User: The target is a phosphocarrier protein from Verrucomicrobiota.

Target sequence: MSIQKELTIRNKMGMHARPAAQFVKRASKYQCDVWVEKDDEPVNGKSIMGLMMLAAGRGETIKIIADGSDAEAAVADLEELVTSGFGDSE

Starting nanobody, numbered sequentially along the chain: QVQLVESGGGSVQAGGSLRLSCAASGNIDSLRAMGWFRQGPGKEREGVASILLRTSKPYYTDSVKGRFTISQDNAKNTIYLQMNSLKPEDTAMYFCAGLGPGRGNPLRPGELGYWGRGTQVTVSS

Predicted complex (target, then binder):
Amino acid sequence: MSIQKELTIRNKMGMHARPAAQFVKRASKYQCDVWVEKDDEPVNGKSIMGLMMLAAGRGETIKIIADGSDAEAAVADLEELVTSGFGDSE
Amino acid sequence: QVQLVESGGGSVQAGGSLRLSCAASGNIDSLRAMGWFRQGPGKEREGVASILLRTSKPYYTDSVKGRFTISQDNAKNTIYLQMNSLKPEDTAMYFCAGLGPGRGNPLRPGELGYWGRGTQVTVSS
């Protein structure tokens, strides 16, 4: 079953290389498909290059789309990462 | 290790309709998305429509929204592109493509790992 969650990017520099790598590392722990959508354009959430090409900046909205048996756990984990600003305190 | 075979291309007058099919075979469990791309004369290959296979969620480029519909038949491992209200600028070679695991955006041709041979669509005025 698919799960979708809309989240707002909070960190100053947005989805650059380090946040993208963090996202992929967490998403890759799960068996479900993970997609990230911005402006009706989907990218594979398990692809660093895909996430970087979204160019999701601070204040912009992304949608996480997960499909598979562990989708709820994946979305919860990724939500925590995104809402914490990818660990960027400033 | 994935084969994609397109069919349904042809010639039609402006305002007409065509339906393309793309059958996938081989290691199809590795596919995460499939889509349609096109290349017109003297132009770069561009995305037209893609579908996320497990959710059936479709995506379209702006130039075809409202006119084209992508769909799938999971039992046949086939995707379709219903093309309505065709215009001469839709004339192109249409390619089916597939996105494997760990690859990025199913709307960008540089991201796709599997390609069909293409089927020609010609729209005359």

All structures and binding changes here are computed predictions, not measurements.

Tell me whether T55R, G100N and R103Q improve this binder's affinity for the target.

Expert: No, predicted affinity is about steady. Neither the starting binder nor this mutant can be placed reliably on the target, so there are no contacts to compare in CDR2 or CDR3. The starting sequence remains the template.

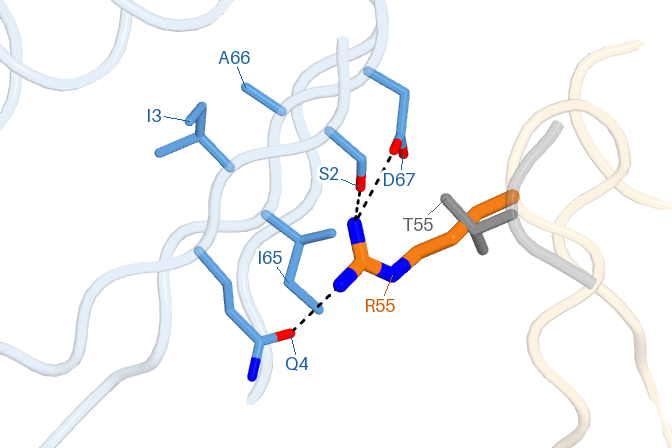
T55R near target Q4, I65 and D67, with the old side chain gray, the new one orange and target residues blue. The close-ups each come from a single predicted structure, whose polar contacts are dashed; the text counts only contacts that most of the models share.

User: What happens to binding when the binder carries T55V, R103S and G104A?

Expert: Predicted binding improves greatly, and this becomes the template. A defined complex appears, with V55 in CDR2 resting against target I65 and D67. In CDR3, S103 and A104 make backbone hydrogen bonds with target N44, in A104's case main chain to main chain. Replacing threonine's hydroxyl with a methyl plausibly suits the nonpolar I65, but the three mutations share the credit.

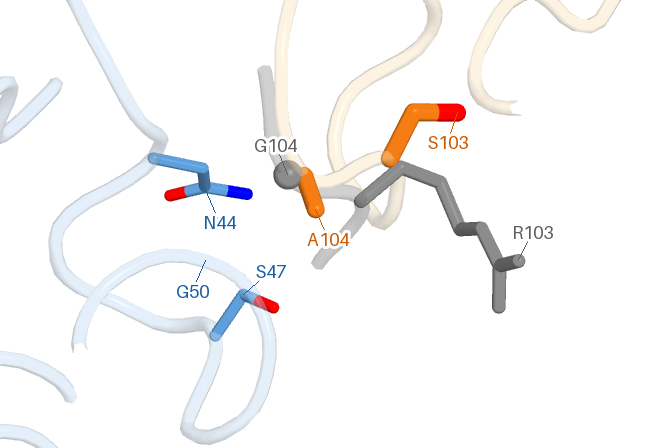
G104A and R103S beside target N44, S47 and G50.

User: Predict the consequence of L52F, S103L and A104P for target engagement.

Expert: Much weaker engagement is expected. The template's L52 lies against target W35 while S103 and A104 bond to target N44, but the mutant finds no reliable placement. Proline has no backbone NH and restricts the loop, which could disrupt that bonding, though either larger side chain may also interfere.

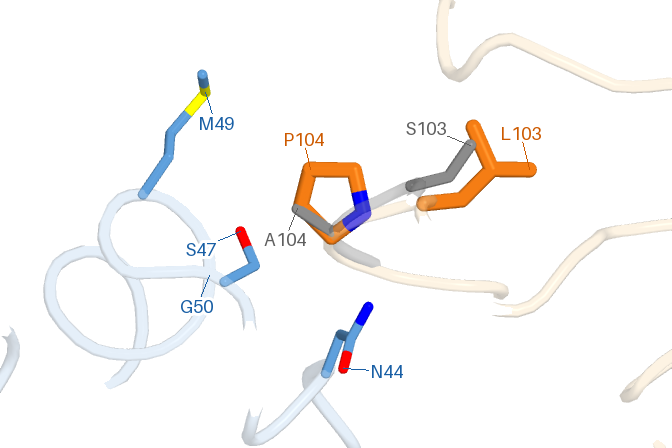
A104P and S103L with target N44, S47, M49 and G50.

User: Do R54D, Y59N and N105H improve affinity?

Expert: No, predicted affinity drops sharply, and the binding position becomes uncertain. In the template, R54 forms a salt bridge with target D33, Y59 hydrogen-bonds to target E37, and N105 to target E41. R54D would bring two acids together and Y59N removes a ring that covers target surface, so both are suspects.

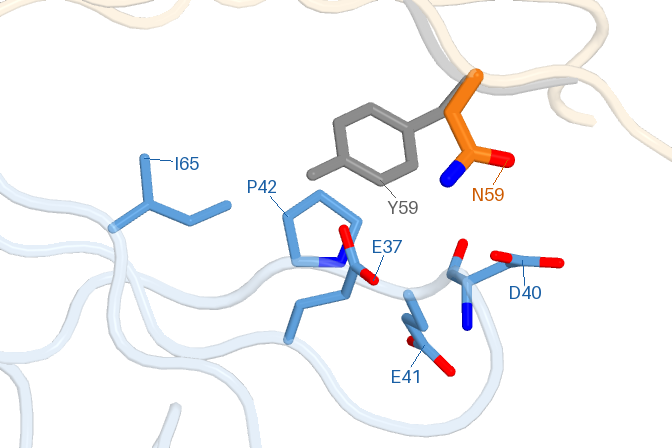
Y59N laid onto the template's pose, near target E37, D40 and P42.

User: What happens to binding with L52V and L107Q?

Expert: Modelled binding deteriorates badly, with no dependable complex. Binder L52 normally meets target W35, and L107 in CDR3 leans on target E41 and P42. Valine has less reach and glutamine is polar, so either could loosen the packing.

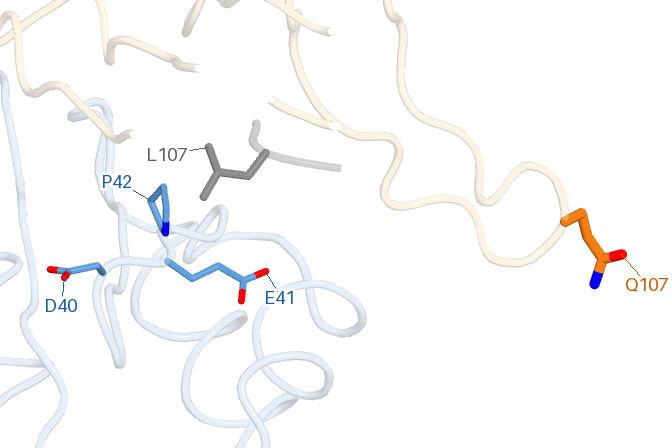
L107Q laid onto the template's pose, beside target D40, E41 and P42.

User: Predict the consequence of Y59L alone.

Expert: Engagement is predicted to be far weaker. Y59 in CDR2 hydrogen-bonds to target E37 and lies across E37, D40 and P42. With leucine there, the binder has no clear placement. This single mutation shows that the tyrosine matters, probably because it combines a flat packing face with a hydroxyl for the target's carboxylate.

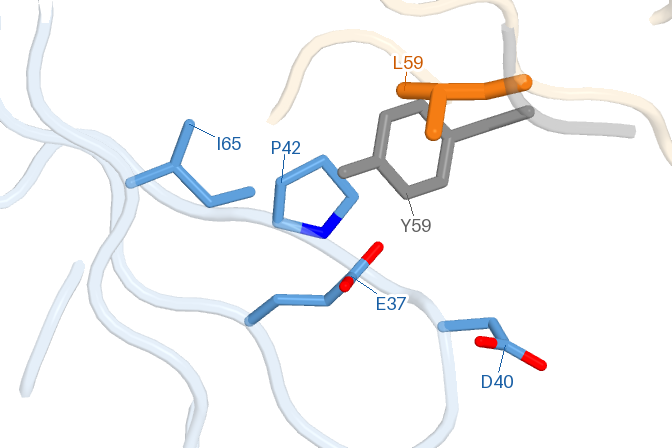
Y59L among target E37, D40, P42 and I65.

User: Tell me whether R32I, Y59W and R108K improve affinity.

Expert: No, computed affinity drops. In CDR1, I32 still contacts target W35 but gives up arginine's salt bridge to D33. Binder W59 covers the same surface as tyrosine without the hydrogen bond to target E37. In CDR3, K108 loses the salt bridge to target E41 and only grazes M53. Binder V55 also leaves target I65. The lost polar pairings likely contribute, in unknown shares.

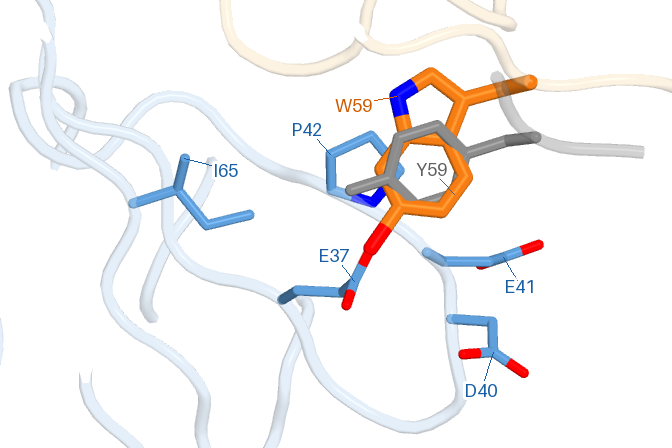
Y59W near target E37, D40, E41 and P42.

User: What happens to binding when the binder carries K57R?

Expert: Predicted binding stays about level, so the template keeps K57. Either side chain at this CDR2 position forms a salt bridge with target E37, touches I65 and sits near the like charge of target K63. Arginine adds a hydrogen bond to target Q4, with no evident benefit.

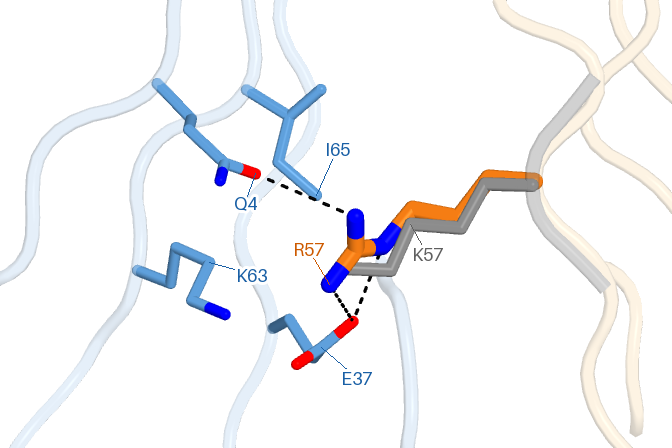
K57R with target Q4, E37, K63 and I65.

User: Predict the consequence of R54H, Y59N and G102N for engagement.

Expert: Expect much weaker engagement, with no trustworthy pose. Mostly neutral histidine is a poor substitute in R54's salt bridge to target D33, and asparagine lacks the ring that Y59 lays over target E37, D40 and P42. Binder G102 only brushes target N44, and the effect of replacing it cannot be separated out.

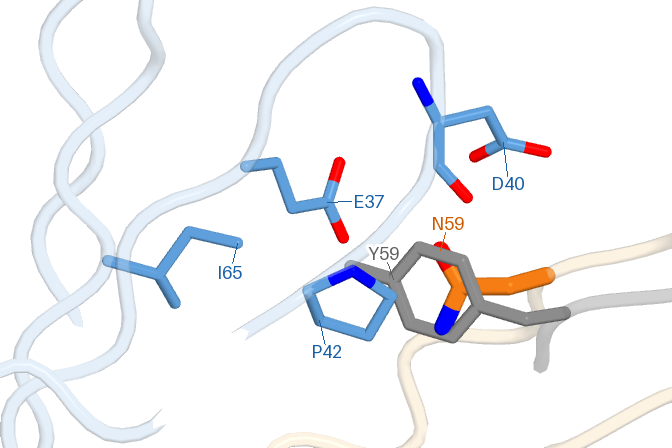
Y59N beside target E37, D40, P42 and I65.

User: Do N105H and G113A improve affinity?

Expert: Yes, predicted affinity improves, and both CDR3 mutations enter the template. H105 keeps asparagine's hydrogen bond to target E41 and packs against E41 and M53 instead of V43. Binder A104 now reaches target M53 too. The ring seems to add packing while preserving the polar bond. Binder A113 has no lasting target contact, although it could help indirectly.

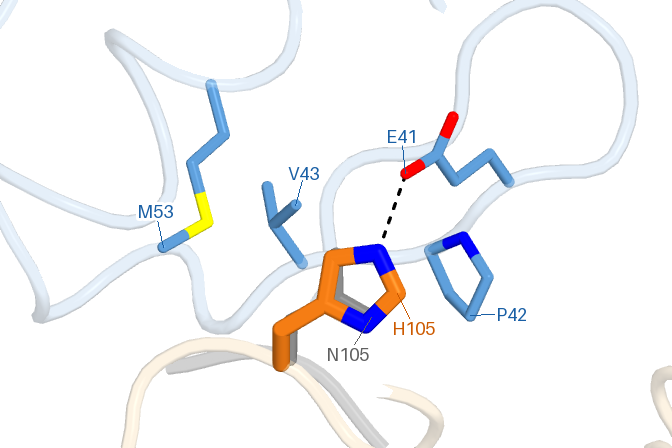
N105H near target E41, P42, V43 and M53.

User: What happens to binding with L52F and R54P?

Expert: Binding is predicted to deteriorate severely, and no convincing complex remains. Proline removes the side chain with which R54 packs against and pairs with target D33, and it may distort CDR2. Phenylalanine may also be too bulky where L52 meets target W35.

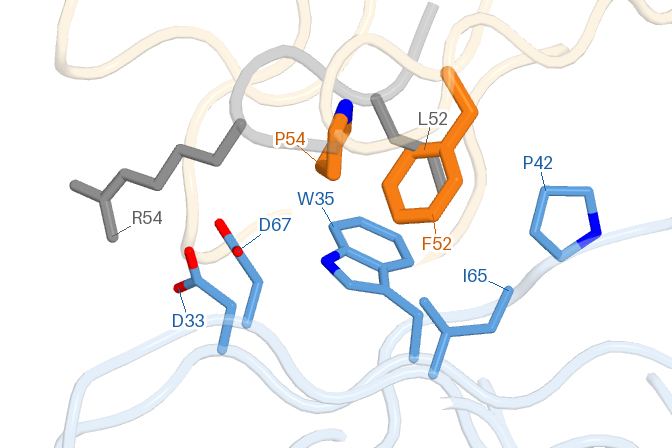
L52F and R54P with target D33, W35, P42 and D67.

User: Predict the consequence of L52F with P101W.

Expert: Computed engagement is far weaker, and the binder's placement is unresolved. In the template, L52 contacts target W35 and P101 makes a backbone hydrogen bond to target N44. Two large aromatics may crowd the interface, or losing proline may unsettle CDR3.

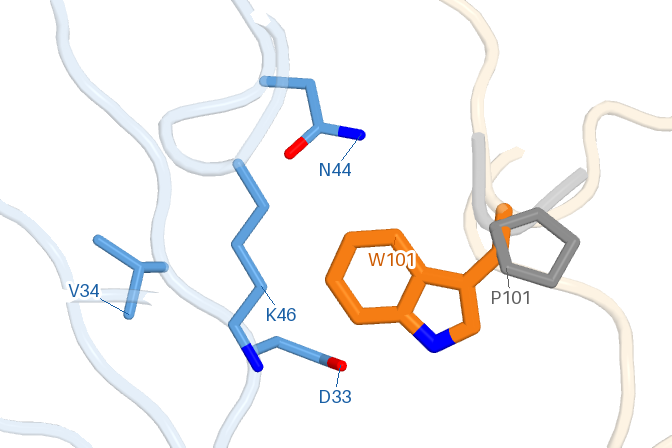
P101W near target D33, V34, N44 and K46.

User: Tell me whether R32T, V55F and H105N improve affinity.

Expert: No, predicted affinity drops steeply. T32 loses the salt bridge to target D33 and hardly reaches W35. N105 retains the hydrogen bond to target E41 without histidine's packing. Binder L99 and A104 also lose target W35 and M53, respectively. F55 adds target W35 and A66 to valine's contacts, but that wider footprint does not rescue the combination.

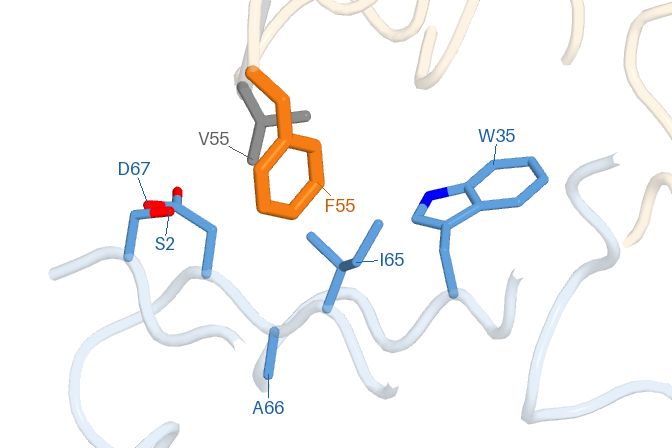
V55F among target W35, I65, A66 and D67.

User: What happens to binding when the binder carries G102D?

Expert: Predicted binding improves, and D102 joins the template. Glycine at this CDR3 position only skims target N44, and aspartate skims N44 and S47. Meanwhile binder L99 loses target W35, and A104 loses target M53. These contacts do not explain the gain. A less flexible loop is one possibility.

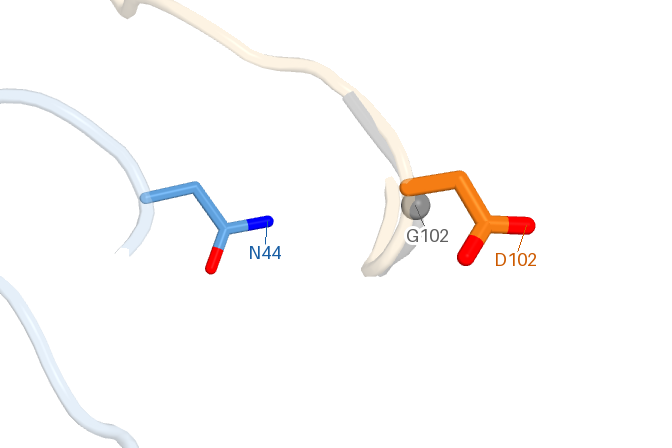
G102D beside target N44.

User: Predict the consequence of P58A and E111S for engagement.

Expert: Essentially no change is predicted, so neither is kept. Binder position 58 has no steady contact before or after, and S111 gains just a glancing touch on target M53. Binder L99 and A104 regain target W35 and M53 while K57 slips off target I65, changes that may offset each other.

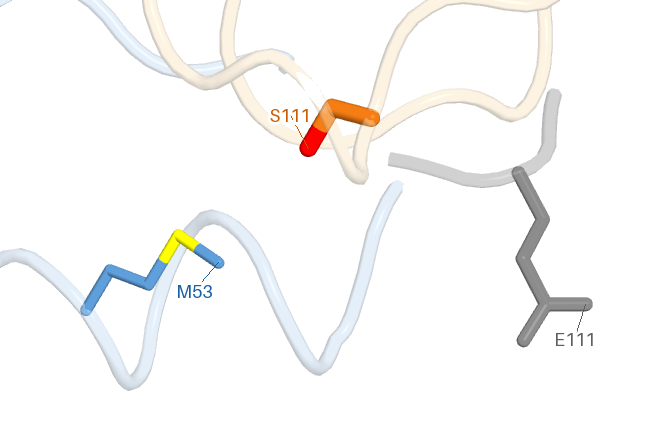
E111S near target M53, with the template laid onto the mutant's pose.

User: Do L107G and E111S improve affinity?

Expert: No, modelled affinity falls greatly. The binder shifts on the target, and S111 comes to rest against target N44. Neither L107 nor E111 has a persistent target contact in this template, nor does the new G107. Since E111S is tolerated alongside P58A, L107G is the likelier cause, perhaps because leucine supports the shape of CDR3.

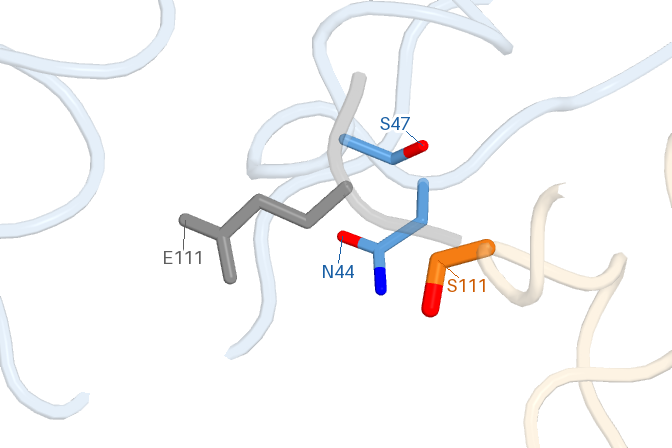
E111S near target N44 and S47, with the template laid onto the mutant's pose.

User: What happens to binding with D102S and H105R?

Expert: Binding is expected to deteriorate. R105 still lies against target V43 and M53 but loses histidine's hydrogen bond and packing with E41, so a positive charge alone apparently does not secure that acid. S102 gives up the light touches on target N44 and S47, and binder A104 leaves target M49. New contacts from binder L52 to target P42 and from L99 to target W35 do not compensate.

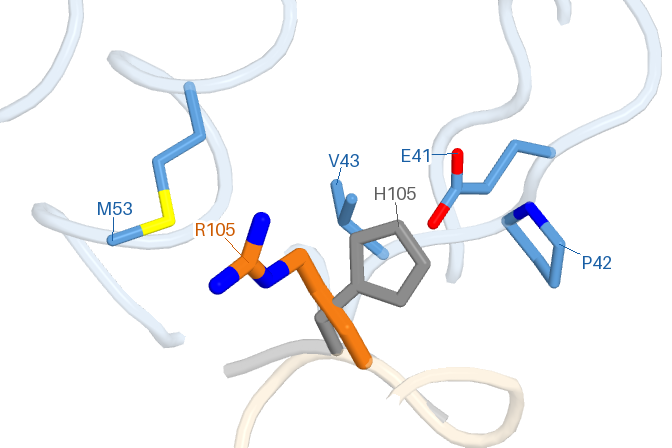
H105R with target E41, P42, V43 and M53.

User: Predict the consequence of R32L, L52F and S103I.

Expert: Predicted engagement is much weaker, with no well-defined pose. Leucine cannot replace R32's salt bridge to target D33, phenylalanine alters the fit against target W35, and branched isoleucine may disturb S103's backbone bond to target N44. Every mutant carrying L52F fares badly, though none tests it alone.

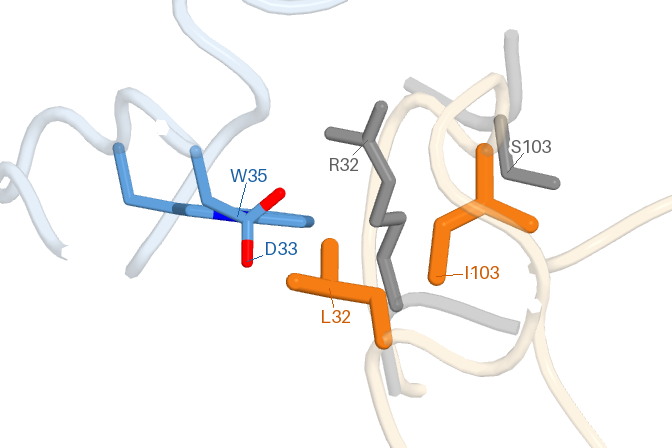
R32L and S103I with target D33 and W35.

User: Which design is best overall?

Expert: The template carrying T55V, G102D, R103S, G104A, N105H and G113A. It has a confidently modelled interface and is predicted to bind far better than the start.

Final sequence: QVQLVESGGGSVQAGGSLRLSCAASGNIDSLRAMGWFRQGPGKEREGVASILLRVSKPYYTDSVKGRFTISQDNAKNTIYLQMNSLKPEDTAMYFCAGLGPDSAHPLRPGELAYWGRGTQVTVSS

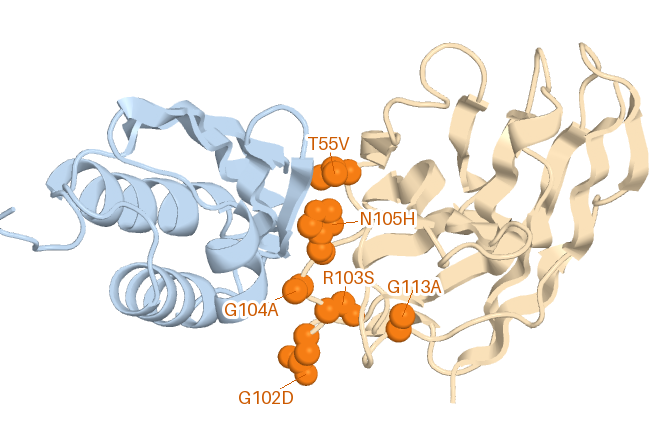
The final complex, with the target pale blue, the binder pale orange and side chains that differ from the start as orange spheres.

User: What does this target want from a binder?

Expert: The predictions favor polar partners for its acidic side chains around a compact nonpolar contact. Binder R32 and R54 pair with target D33, K57 (or arginine) with target E37, and R108 with target E41. Binder A33, L52 and P106 cover target W35, while V55 meets target I65 and D67. Tyrosine at 59 has direct support, offering both a hydrogen bond and flat packing.

In CDR3, they favor P101 and the small S103 and A104 for backbone bonding to target N44, aspartate at 102, and histidine at 105 to bond with target E41 while packing against V43 and M53.

They disfavor replacing Y59, removing the salt bridges, adding bulk at 52, 101 or 103, and placing proline at 54 or 104 or glycine at 107. Apart from Y59L, those warnings come from combined mutations, so each is less certain on its own.